# Designing a nanobody against a BrnT family toxin, one replacement at a time

The target is a bacterial BrnT family toxin, the toxic half of a toxin-antitoxin pair. The binder is a nanobody, a single antibody domain that reaches its target mostly through three loops, CDR1, CDR2 and CDR3. Residues are numbered sequentially along each chain shown, not by an antibody scheme.

Target sequence: MVKQHWIDHAIFKWDEAKAESNRRKHGVGFEQAVSAFDDPCALVRYDAAHSQEEDRFHLLGMVGTTLVLLVVFTEQDVIRIISARKATRQEVRYYERHR

Starting binder sequence: EVQLVESGGGLVQAGDSLRLSCTASGRTSSPVGMAWFRQAPGKEREFVSVINTILGRTDYADSVRGRFSISADSAKNTVYLQMNSLKPEDTAVYYCAVRGTGSLSGGYRPSDYDHWGQGTQVTVSS

Here is the predicted structure of the unmutated complex.
Amino acid sequence: MVKQHWIDHAIFKWDEAKAESNRRKHGVGFEQAVSAFDDPCALVRYDAAHSQEEDRFHLLGMVGTTLVLLVVFTEQDVIRIISARKATRQEVRYYERHR
Amino acid sequence: EVQLVESGGGLVQAGDSLRLSCTASGRTSSPVGMAWFRQAPGKEREFVSVINTILGRTDYADSVRGRFSISADSAKNTVYLQMNSLKPEDTAVYYCAVRGTGSLSGGYRPSDYDHWGQGTQVTVSS
């Protein structure tokens, strides 16, 4: 089942089975992952190694006041969330240094 | 190597419209953001407009807000600047720029950008 969500004019979609698997593995819901895109300081980079059929990106973004997530997503006409996890300590330092 | 080619500049009368285009080629990555800057004679390069290509968020310099509109066609790796109600003070060389990494809301400074076009002249006579 595909879920949809909107931020401004962007549409977010994901596979419900992937969301459930991600929640079990990482303790992070894809609804939380979408919230990281509301962080104006979120840092994005292109993942050339995995961008064969769709452009794949990584986002480091904060949810609430303390939680930084790493979100893997693709972008064509819609943003499709692939996975999400809590940022490592090193990734948090990188985020803080470049915000 | 990324190459940016601007087009659409020219000489127009005050009140006219122009549409600038900028096409990126030779890239192995998609940009996170694209922007237009301009430089009038004797002045420093200044921000005109930016688009975040992930969320489609746009922003504009106050001097052009409501008159200019930025858009992107990611399938063609192209960014556009629709310039309406042109004024003589809009006369400048217009540069497009692209960045491959960065924040979702940034991109207002020239130093934020990795690659630049050669520029296209826009001249608005009274």

All structures here are computed models, and every outcome is a predicted change in binding; nothing has been measured.

In the starting model, CDR3 does much of the work. It runs along the target's 40–45 stretch, where the backbones of binder residues Gly102, Leu104 and Ser105 hydrogen-bond with the backbones of target residues Val44, Ala42 and Pro40. The Leu104 side chain also packs against target Phe37, Ala42 and Val44. From CDR2, Ile54 and Leu55 rest on target phenylalanines, while Arg57 forms a salt bridge with target Asp8. From CDR1, Ser30 hydrogen-bonds to target Asp55 and Val32 touches target Val44.

Each trial changes one or two binder residues in the best design so far, called the template. A variant that is predicted to bind better becomes the new template; otherwise the template stays as it is.

## Trial 1: Gly102Asp and Ser105Trp

Both replacements fall in CDR3. Together they make a much poorer predicted binder, and the template is kept.

In the template, Gly102 shares a backbone hydrogen bond with target Val44. Ser105 packs on target Pro40 and hydrogen-bonds to its backbone. The model finds no reliable placement for the variant, so its new contacts can't be read. Tryptophan is far larger than serine and may not fit so close to Pro40, but the aspartate could be equally to blame.

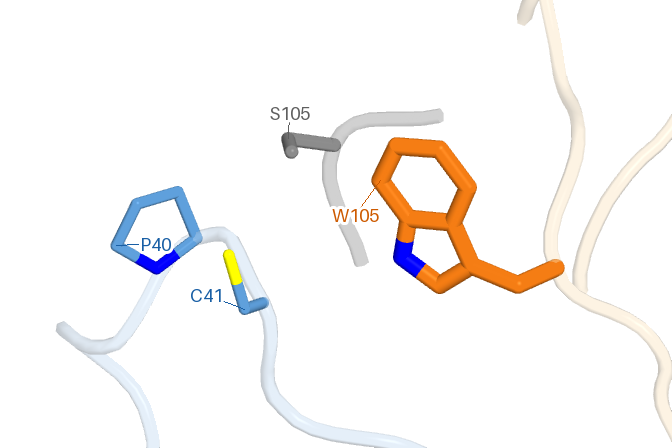
Close-up of Ser105Trp laid onto the earlier design's pose, with the old side chain gray, the new one orange, and target residues Pro40 and Cys41 blue. Here and below, any dashes link polar atoms that lie close in one sampled model; only those that persist from model to model count as bonds in the text.

## Trial 2: Leu55Phe

This CDR2 replacement is predicted to destabilize the complex, so the template does not change.

Leu55 packs on target Phe12, one oily side chain against another. Phenylalanine is oily too, so greasiness alone doesn't explain the loss. Its bulkier, stiffer ring may suit the space less well, but the variant's pose is too uncertain to show this.

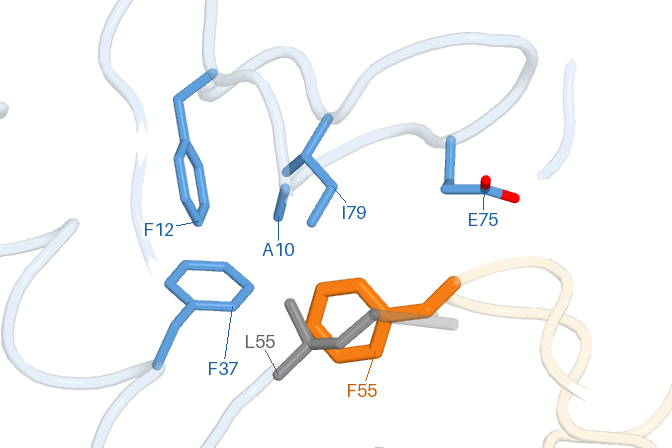
Close-up of Leu55Phe with target residues Ala10, Phe12, Phe37, Glu75 and Ile79.

## Trial 3: Thr101Lys and Gly102Ser

With these two neighbors in CDR3 replaced, computed binding goes down. The template stands.

Thr101 packs on target Arg45, and Gly102 holds its backbone bond with target Val44. Lysine brings a positive charge toward an arginine that is already positive, which is a plausible source of trouble. The serine may contribute as well, and without a trustworthy pose for the variant the two effects can't be separated.

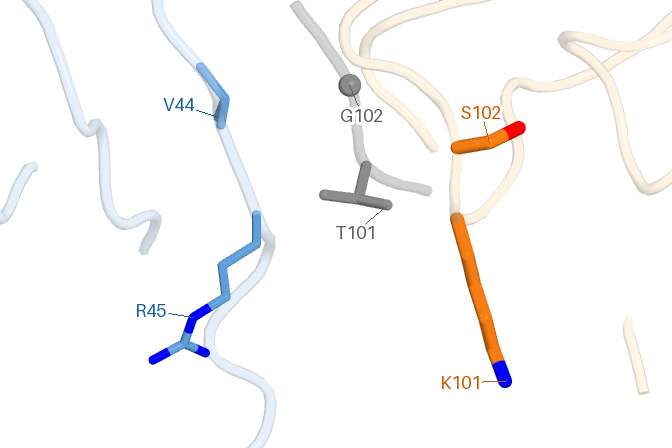
Close-up of Thr101Lys and Gly102Ser laid onto the earlier design's pose, with target residues Val44 and Arg45.

## Trial 4: Gly100Thr and Ser103Lys

This CDR3 pair gives a better predicted binder, and both replacements are carried forward.

Gly100 starts out near target Val44, Arg45 and Tyr46 but makes little real contact. Thr100 gains a backbone hydrogen bond with Tyr46. At the other position, Ser103 packs only on target Cys41, whereas Lys103 keeps that contact, reaches target Arg99 and hydrogen-bonds through its side chain to the Arg99 backbone. Lysine's length and polarity probably help it get there, but this trial alone can't say which replacement matters more.

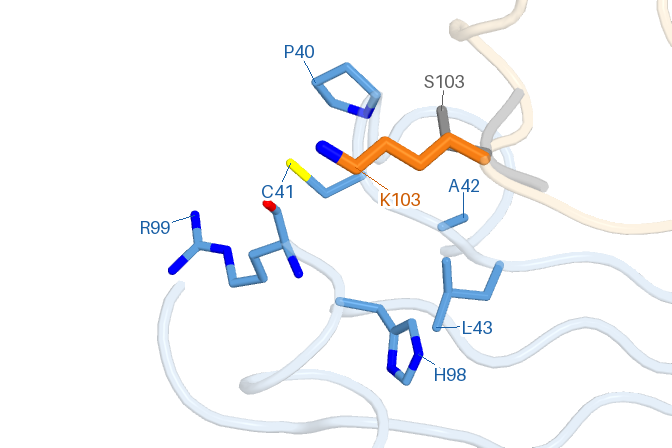
Close-up of Ser103Lys with target residues Pro40, Cys41, Ala42, Leu43, His98 and Arg99.

## Trial 5: Thr101Pro

Proline at this CDR3 position makes a poorer predicted binder, and the template is retained.

In the current template, the Thr101 side chain hydrogen-bonds to the backbone of target Val44 and packs on target Arg45. Pro101 leans instead on target Leu43, Tyr94 and His98. Those new contacts come with losses nearby: Thr100 gives up its backbone bond with Tyr46, Lys103 its packing on Cys41, and Ser30 its packing on Asp55. Proline's side chain cannot form hydrogen bonds, and its rigidity may disturb the loop around it.

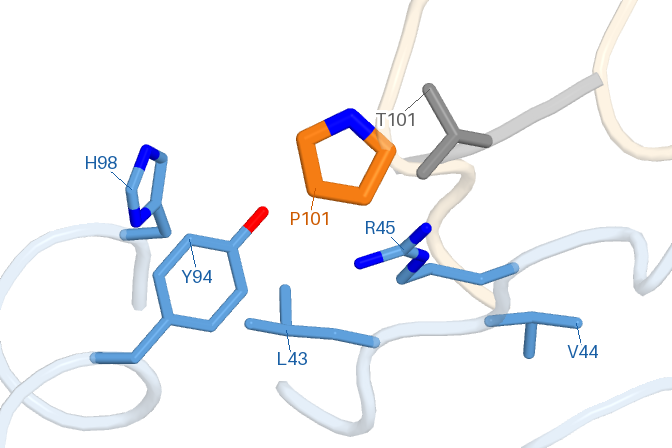
Close-up of Thr101Pro with target residues Leu43, Val44, Arg45, Tyr94 and His98.

## Trial 6: Ser30Tyr

Predicted binding weakens when this CDR1 serine becomes tyrosine, and the replacement is dropped.

Ser30 packs on target Tyr46, Asp55 and Phe57 and hydrogen-bonds to Asp55. Tyr30 touches the same three residues but loses the hydrogen bond, and nearby Val32 no longer packs on Phe57. The larger aromatic side chain adds no new partner to make up for this, which may be why small, polar serine does better.

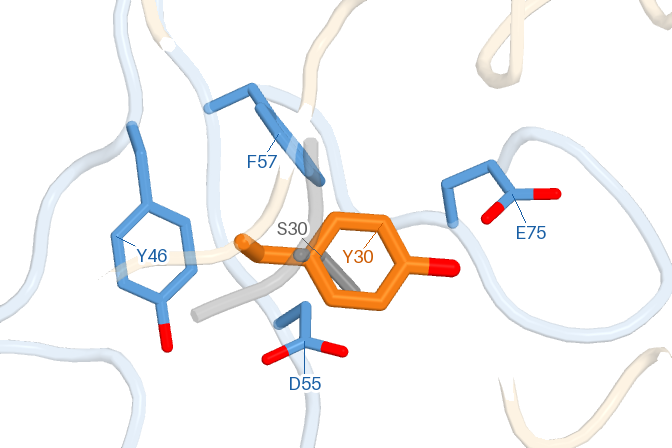
Close-up of Ser30Tyr with target residues Tyr46, Asp55, Phe57 and Glu75.

## Trial 7: Gly102Arg

Here a single CDR3 replacement is predicted to destabilize the complex severely. The template remains in place.

Gly102 contributes through its backbone, which hydrogen-bonds with target Val44. Arginine adds a long, charged side chain where there was none, and that bulk probably interferes with the close approach. The variant has no dependable pose, so the fate of the hydrogen bond is unknown.

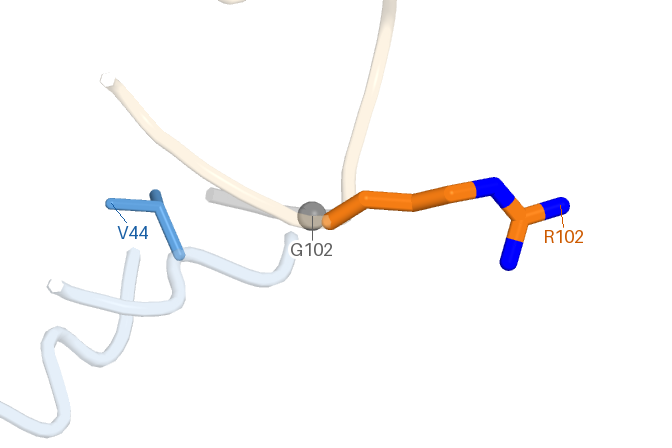
Close-up of Gly102Arg with target residue Val44.

## Trial 8: Thr101Glu

Computed binding goes up with glutamate at this CDR3 position, and Glu101 joins the template.

The contacts alone would not suggest it. Thr101 hydrogen-bonds to the backbone of target Val44 and packs on target Arg45; Glu101 keeps only the packing on Arg45. The likely compensation is charge, since a negative side chain now lies against a positive one, although the model shows no outright salt bridge.

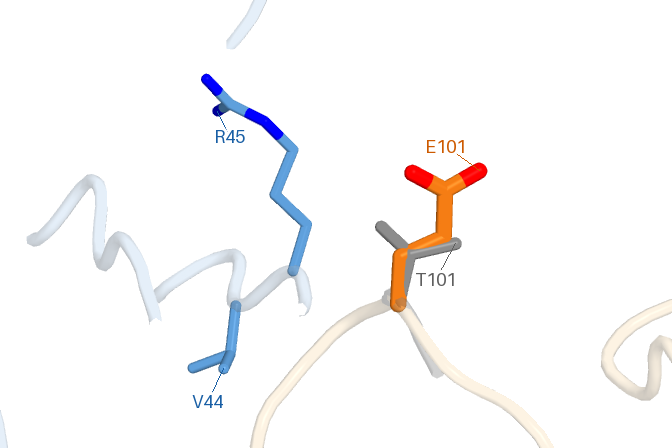
Close-up of Thr101Glu with target residues Val44 and Arg45.

## Trial 9: Leu104Tyr

Exchanging this CDR3 leucine for tyrosine yields a far poorer predicted binder, so Leu104 stays.

Leu104 packs on target Phe37, Ala42, Val44 and Leu59, and its backbone bonds with that of Ala42. Tyr104 keeps the backbone bond and the packing on Ala42 and Val44 but loses Phe37 and Leu59. Lys103 also loses its hydrogen bond to the Arg99 backbone. In CDR2, Ile54 gains contact with Val44, and Leu55 with Ala10 and Ile79, evidently not enough to compensate. Tyrosine's larger, more polar side chain seems a poor match for this oily pocket.

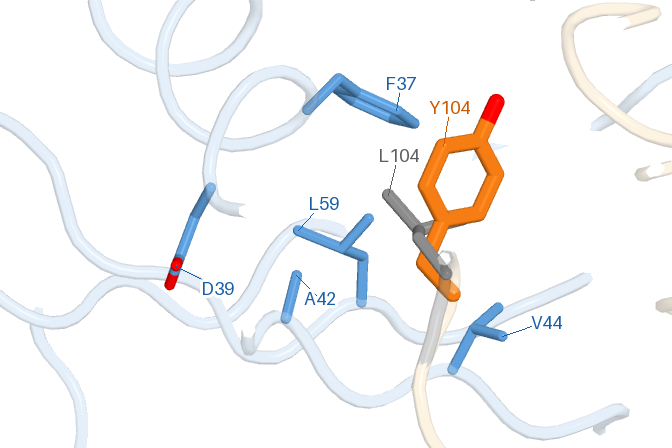
Close-up of Leu104Tyr with target residues Phe37, Asp39, Ala42, Val44 and Leu59.

## Trial 10: Pro31Met

In CDR1, methionine in place of proline is predicted to weaken the complex, and the template is unchanged.

Neither residue does much directly; both sit at the fringe of target Phe57. The differences lie elsewhere. Ser30 loses its hydrogen bond to and packing on Asp55, and Thr100 loses its backbone bond with Tyr46. Ile54 gains packing on Glu75, and Leu55 on Ala10 and Phe12. Proline is the more rigid residue, so it may help hold Ser30 in place.

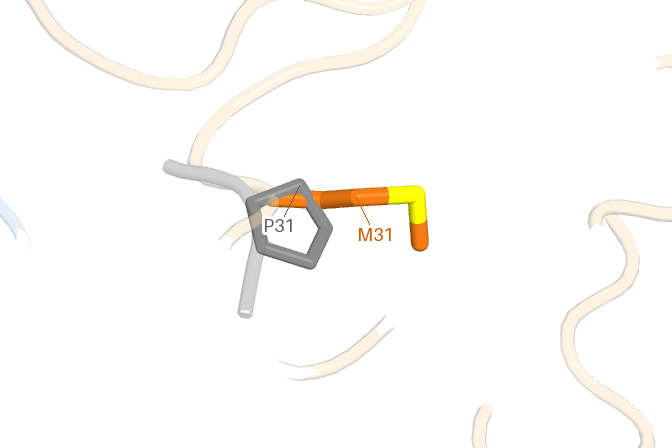
Close-up of Pro31Met, where no target residue is close enough to be drawn.

## Trial 11: Ser105Gly

Removing this CDR3 side chain is predicted to stabilize the complex, and Gly105 enters the template.

In the current template, the Ser105 side chain packs on target Pro40 and hydrogen-bonds to its backbone. Gly105 has no side chain to do either, but its backbone hydrogen-bonds with that of Pro40. In CDR2, Ile54 and Leu55 both gain packing on target Phe37. A plausible reading is that the smaller residue lets the binder settle closer.

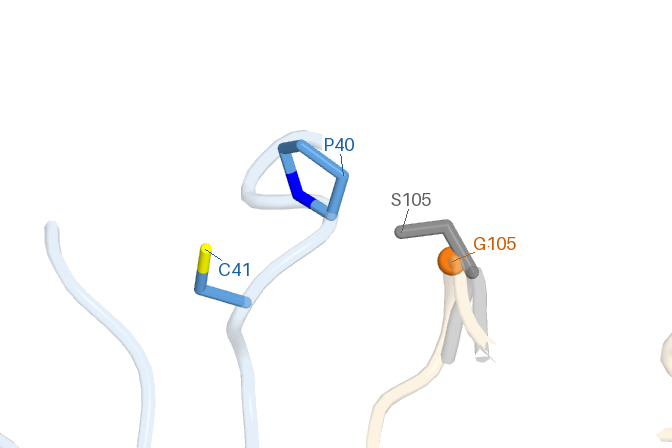
Close-up of Ser105Gly with target residues Pro40 and Cys41.

## Trial 12: Ile54Phe

This CDR2 replacement lowers computed binding, leaving Ile54 in the template.

Ile54 packs on target Phe37, Phe57 and Phe73. Phe54 holds on to Phe57 and Phe73 and picks up Val44 and Glu75, but it loses Phe37, while Val32 loses its packing on Phe57. The ring makes more contacts of its own, yet its bulk may cost the better arrangement around it.

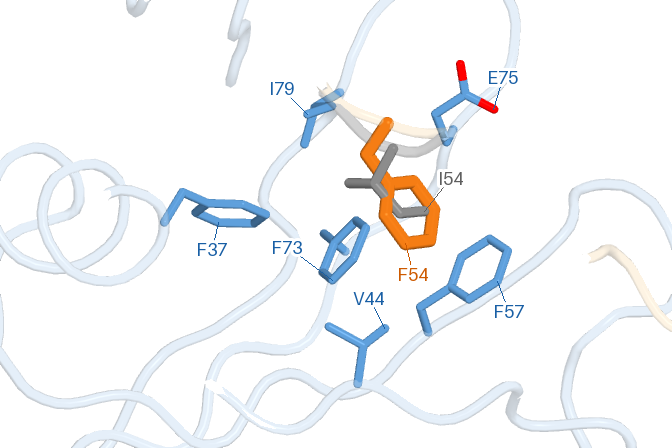
Close-up of Ile54Phe with target residues Phe37, Val44, Phe57, Phe73, Glu75 and Ile79.

## Trial 13: Glu101Thr and Lys103Ser

Returning both CDR3 positions to their starting residues makes a poorer predicted binder. Glu101 and Lys103 stay.

Thr101 regains its side-chain hydrogen bond to the Val44 backbone and still packs on target Arg45, but the negative charge is gone. Lys103 packs on target Cys41 and Arg99 and, in this template, hydrogen-bonds to the backbones of both His98 and Arg99. Ser103 keeps only Cys41, probably because it is too short to reach further. The pair doesn't show how the loss divides.

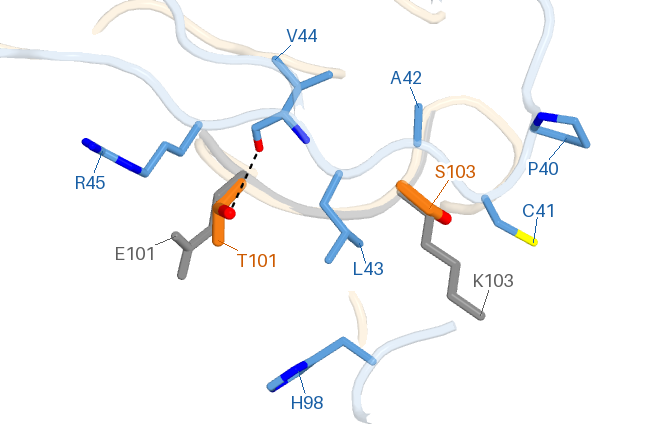
Close-up of Glu101Thr and Lys103Ser with target residues Pro40, Cys41, Ala42, Leu43, Val44, Arg45 and His98.

## Trial 14: Lys103Val

With valine at this CDR3 position, the complex is predicted to be less stable, and the template holds.

Val103 packs on target Cys41 and gains Leu43, but it gives up Arg99 and both of lysine's hydrogen bonds to the backbones of His98 and Arg99. Leu104 also loses its packing on Leu59. Because nothing else is replaced, this trial supports lysine itself over valine: a short, oily side chain cannot supply the polar contacts.

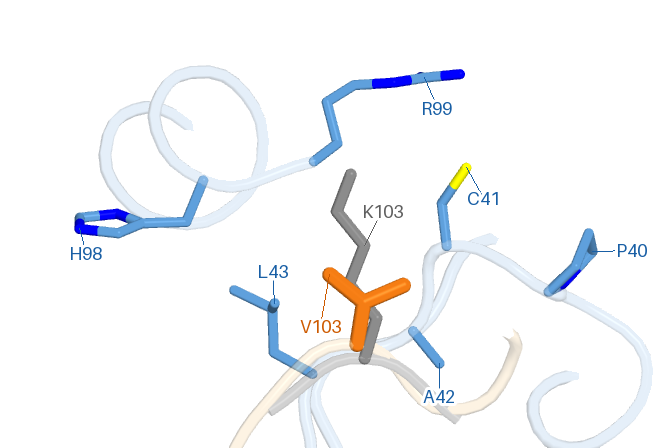
Close-up of Lys103Val with target residues Pro40, Cys41, Ala42, Leu43, His98 and Arg99.

## Trial 15: Val32Thr

Threonine at this CDR1 position is a poorer predicted binder than valine, so the template keeps Val32.

Both residues pack on target Val44 and Phe57, so the contacts don't explain the drop. Valine and threonine are similar in size but differ in polarity, and a hydroxyl group facing two oily residues is the likeliest cost.

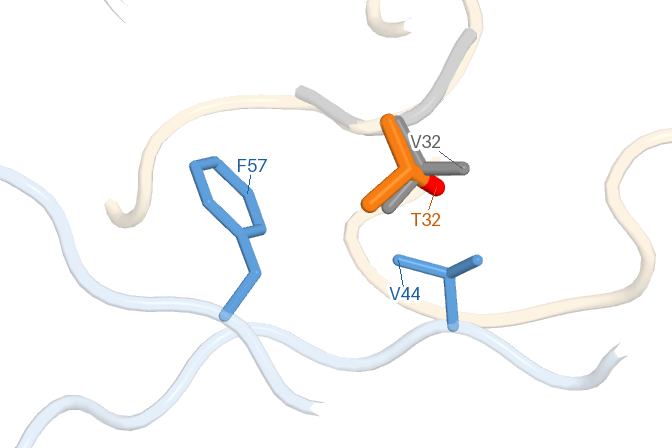
Close-up of Val32Thr with target residues Val44 and Phe57.

## Trial 16: Ser29Thr

This small CDR1 replacement leaves predicted binding about level, and the template keeps its serine.

Ser29 packs on target Tyr46, and so does Thr29. One extra methyl group appears to matter little here.

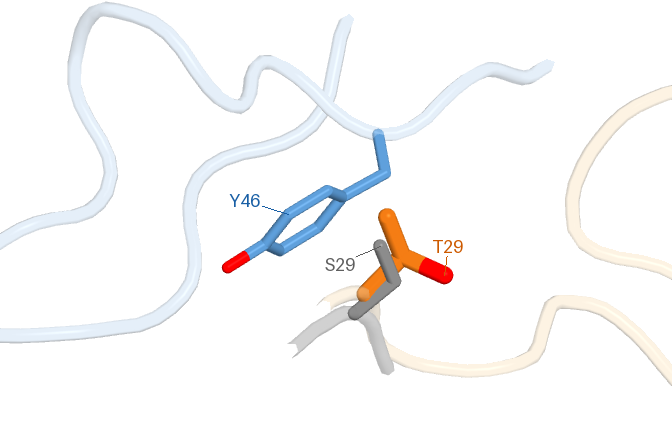
Close-up of Ser29Thr with target residue Tyr46.

## Trial 17: Leu104Phe

Phenylalanine in place of this CDR3 leucine makes a poorer predicted binder, and the replacement is not kept.

Phe104 retains the backbone bond with target Ala42 and the packing on Phe37, Val44 and Leu59, but trades side-chain contact with Ala42 for Pro40. Ile54 shifts as well, losing Phe37 and gaining Ile79. Phenylalanine is as oily as the pocket, so shape is the more likely problem than polarity.

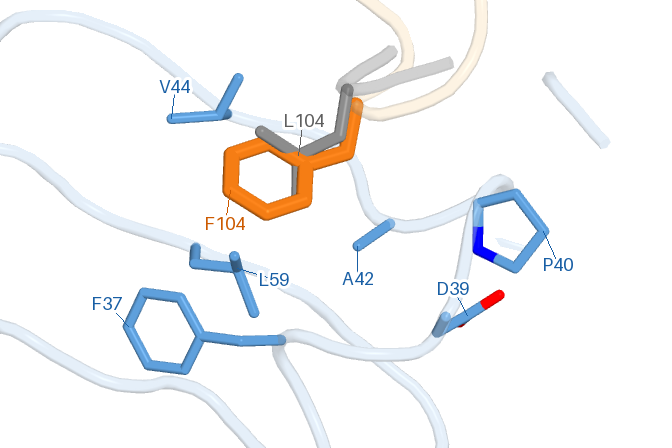
Close-up of Leu104Phe with target residues Phe37, Asp39, Pro40, Ala42, Val44 and Leu59.

## Trial 18: Ser29Ala

Alanine at this CDR1 position makes no appreciable difference to computed binding, and the template is left alone.

Ala29 packs on target Tyr46 just as Ser29 does. Losing the hydroxyl costs nothing visible, in keeping with a side chain that makes no hydrogen bond in the model.

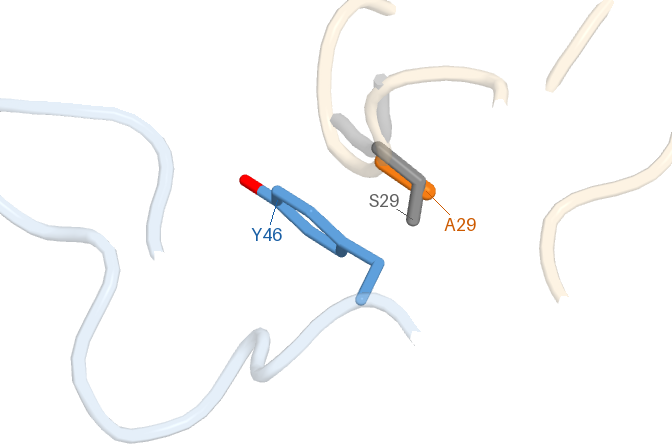
Close-up of Ser29Ala with target residue Tyr46.

## The best design

The best design is the template left by Trial 11. It differs from the start by Gly100Thr, Thr101Glu, Ser103Lys and Ser105Gly, all in CDR3, and is a far better predicted binder than the starting design.

Final binder sequence: EVQLVESGGGLVQAGDSLRLSCTASGRTSSPVGMAWFRQAPGKEREFVSVINTILGRTDYADSVRGRFSISADSAKNTVYLQMNSLKPEDTAVYYCAVRTEGKLGGGYRPSDYDHWGQGTQVTVSS

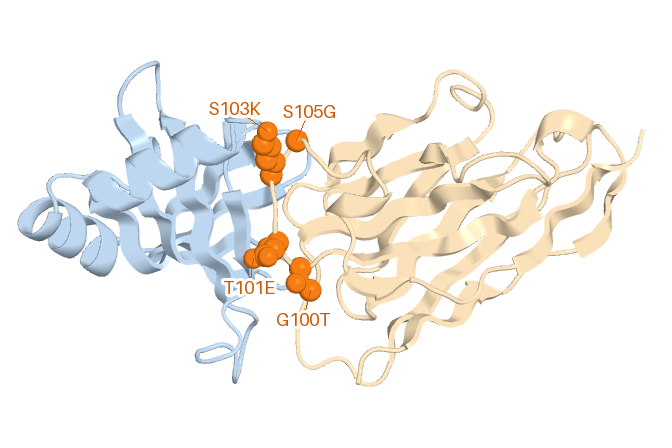
The whole final complex, with the target pale blue, the binder pale orange, and the side chains that differ from the start shown as orange spheres.

## What this target wants from a binder

The predictions favor a CDR3 that lies close along target residues 40–46 and bonds backbone to backbone. Position 102 is best left as glycine: arginine alone is predicted to be very harmful, and the variants with aspartate or serine there also do worse, though each carries a second replacement. Position 105 favors glycine over serine, and the poor result with tryptophan, though paired, fits a preference for something small.

Between those sites, position 104 needs leucine. Its pocket of Phe37, Ala42, Val44 and Leu59 is oily, yet both aromatic replacements do worse, tyrosine most of all. Position 103 favors a long, polar lysine that can reach the backbones of His98 and Arg99. Position 101 favors a negative charge beside Arg45; proline is predicted to be worse there, and lysine did poorly as part of a pair. Threonine at position 100 arrived together with Lys103, so its own value remains unsettled.

The other loops favor restraint. Isoleucine at 54 and leucine at 55 suit the phenylalanine-rich surface better than phenylalanine does, and valine at 32 beats the more polar threonine. At 30, small serine, with its hydrogen bond to Asp55, is preferred to tyrosine, and proline at 31 is preferred to methionine. Position 29 tolerates serine, threonine or alanine equally. Arg57 was never replaced, but its salt bridges with Asp8 and Asp38 in the final model are a good reason to keep it.

Above all, the predictions warn against adding bulk where the binder already sits close, and against judging a replacement by its number of contacts alone. Glu101 and Gly105 each give up a side-chain hydrogen bond and are still predicted to improve binding.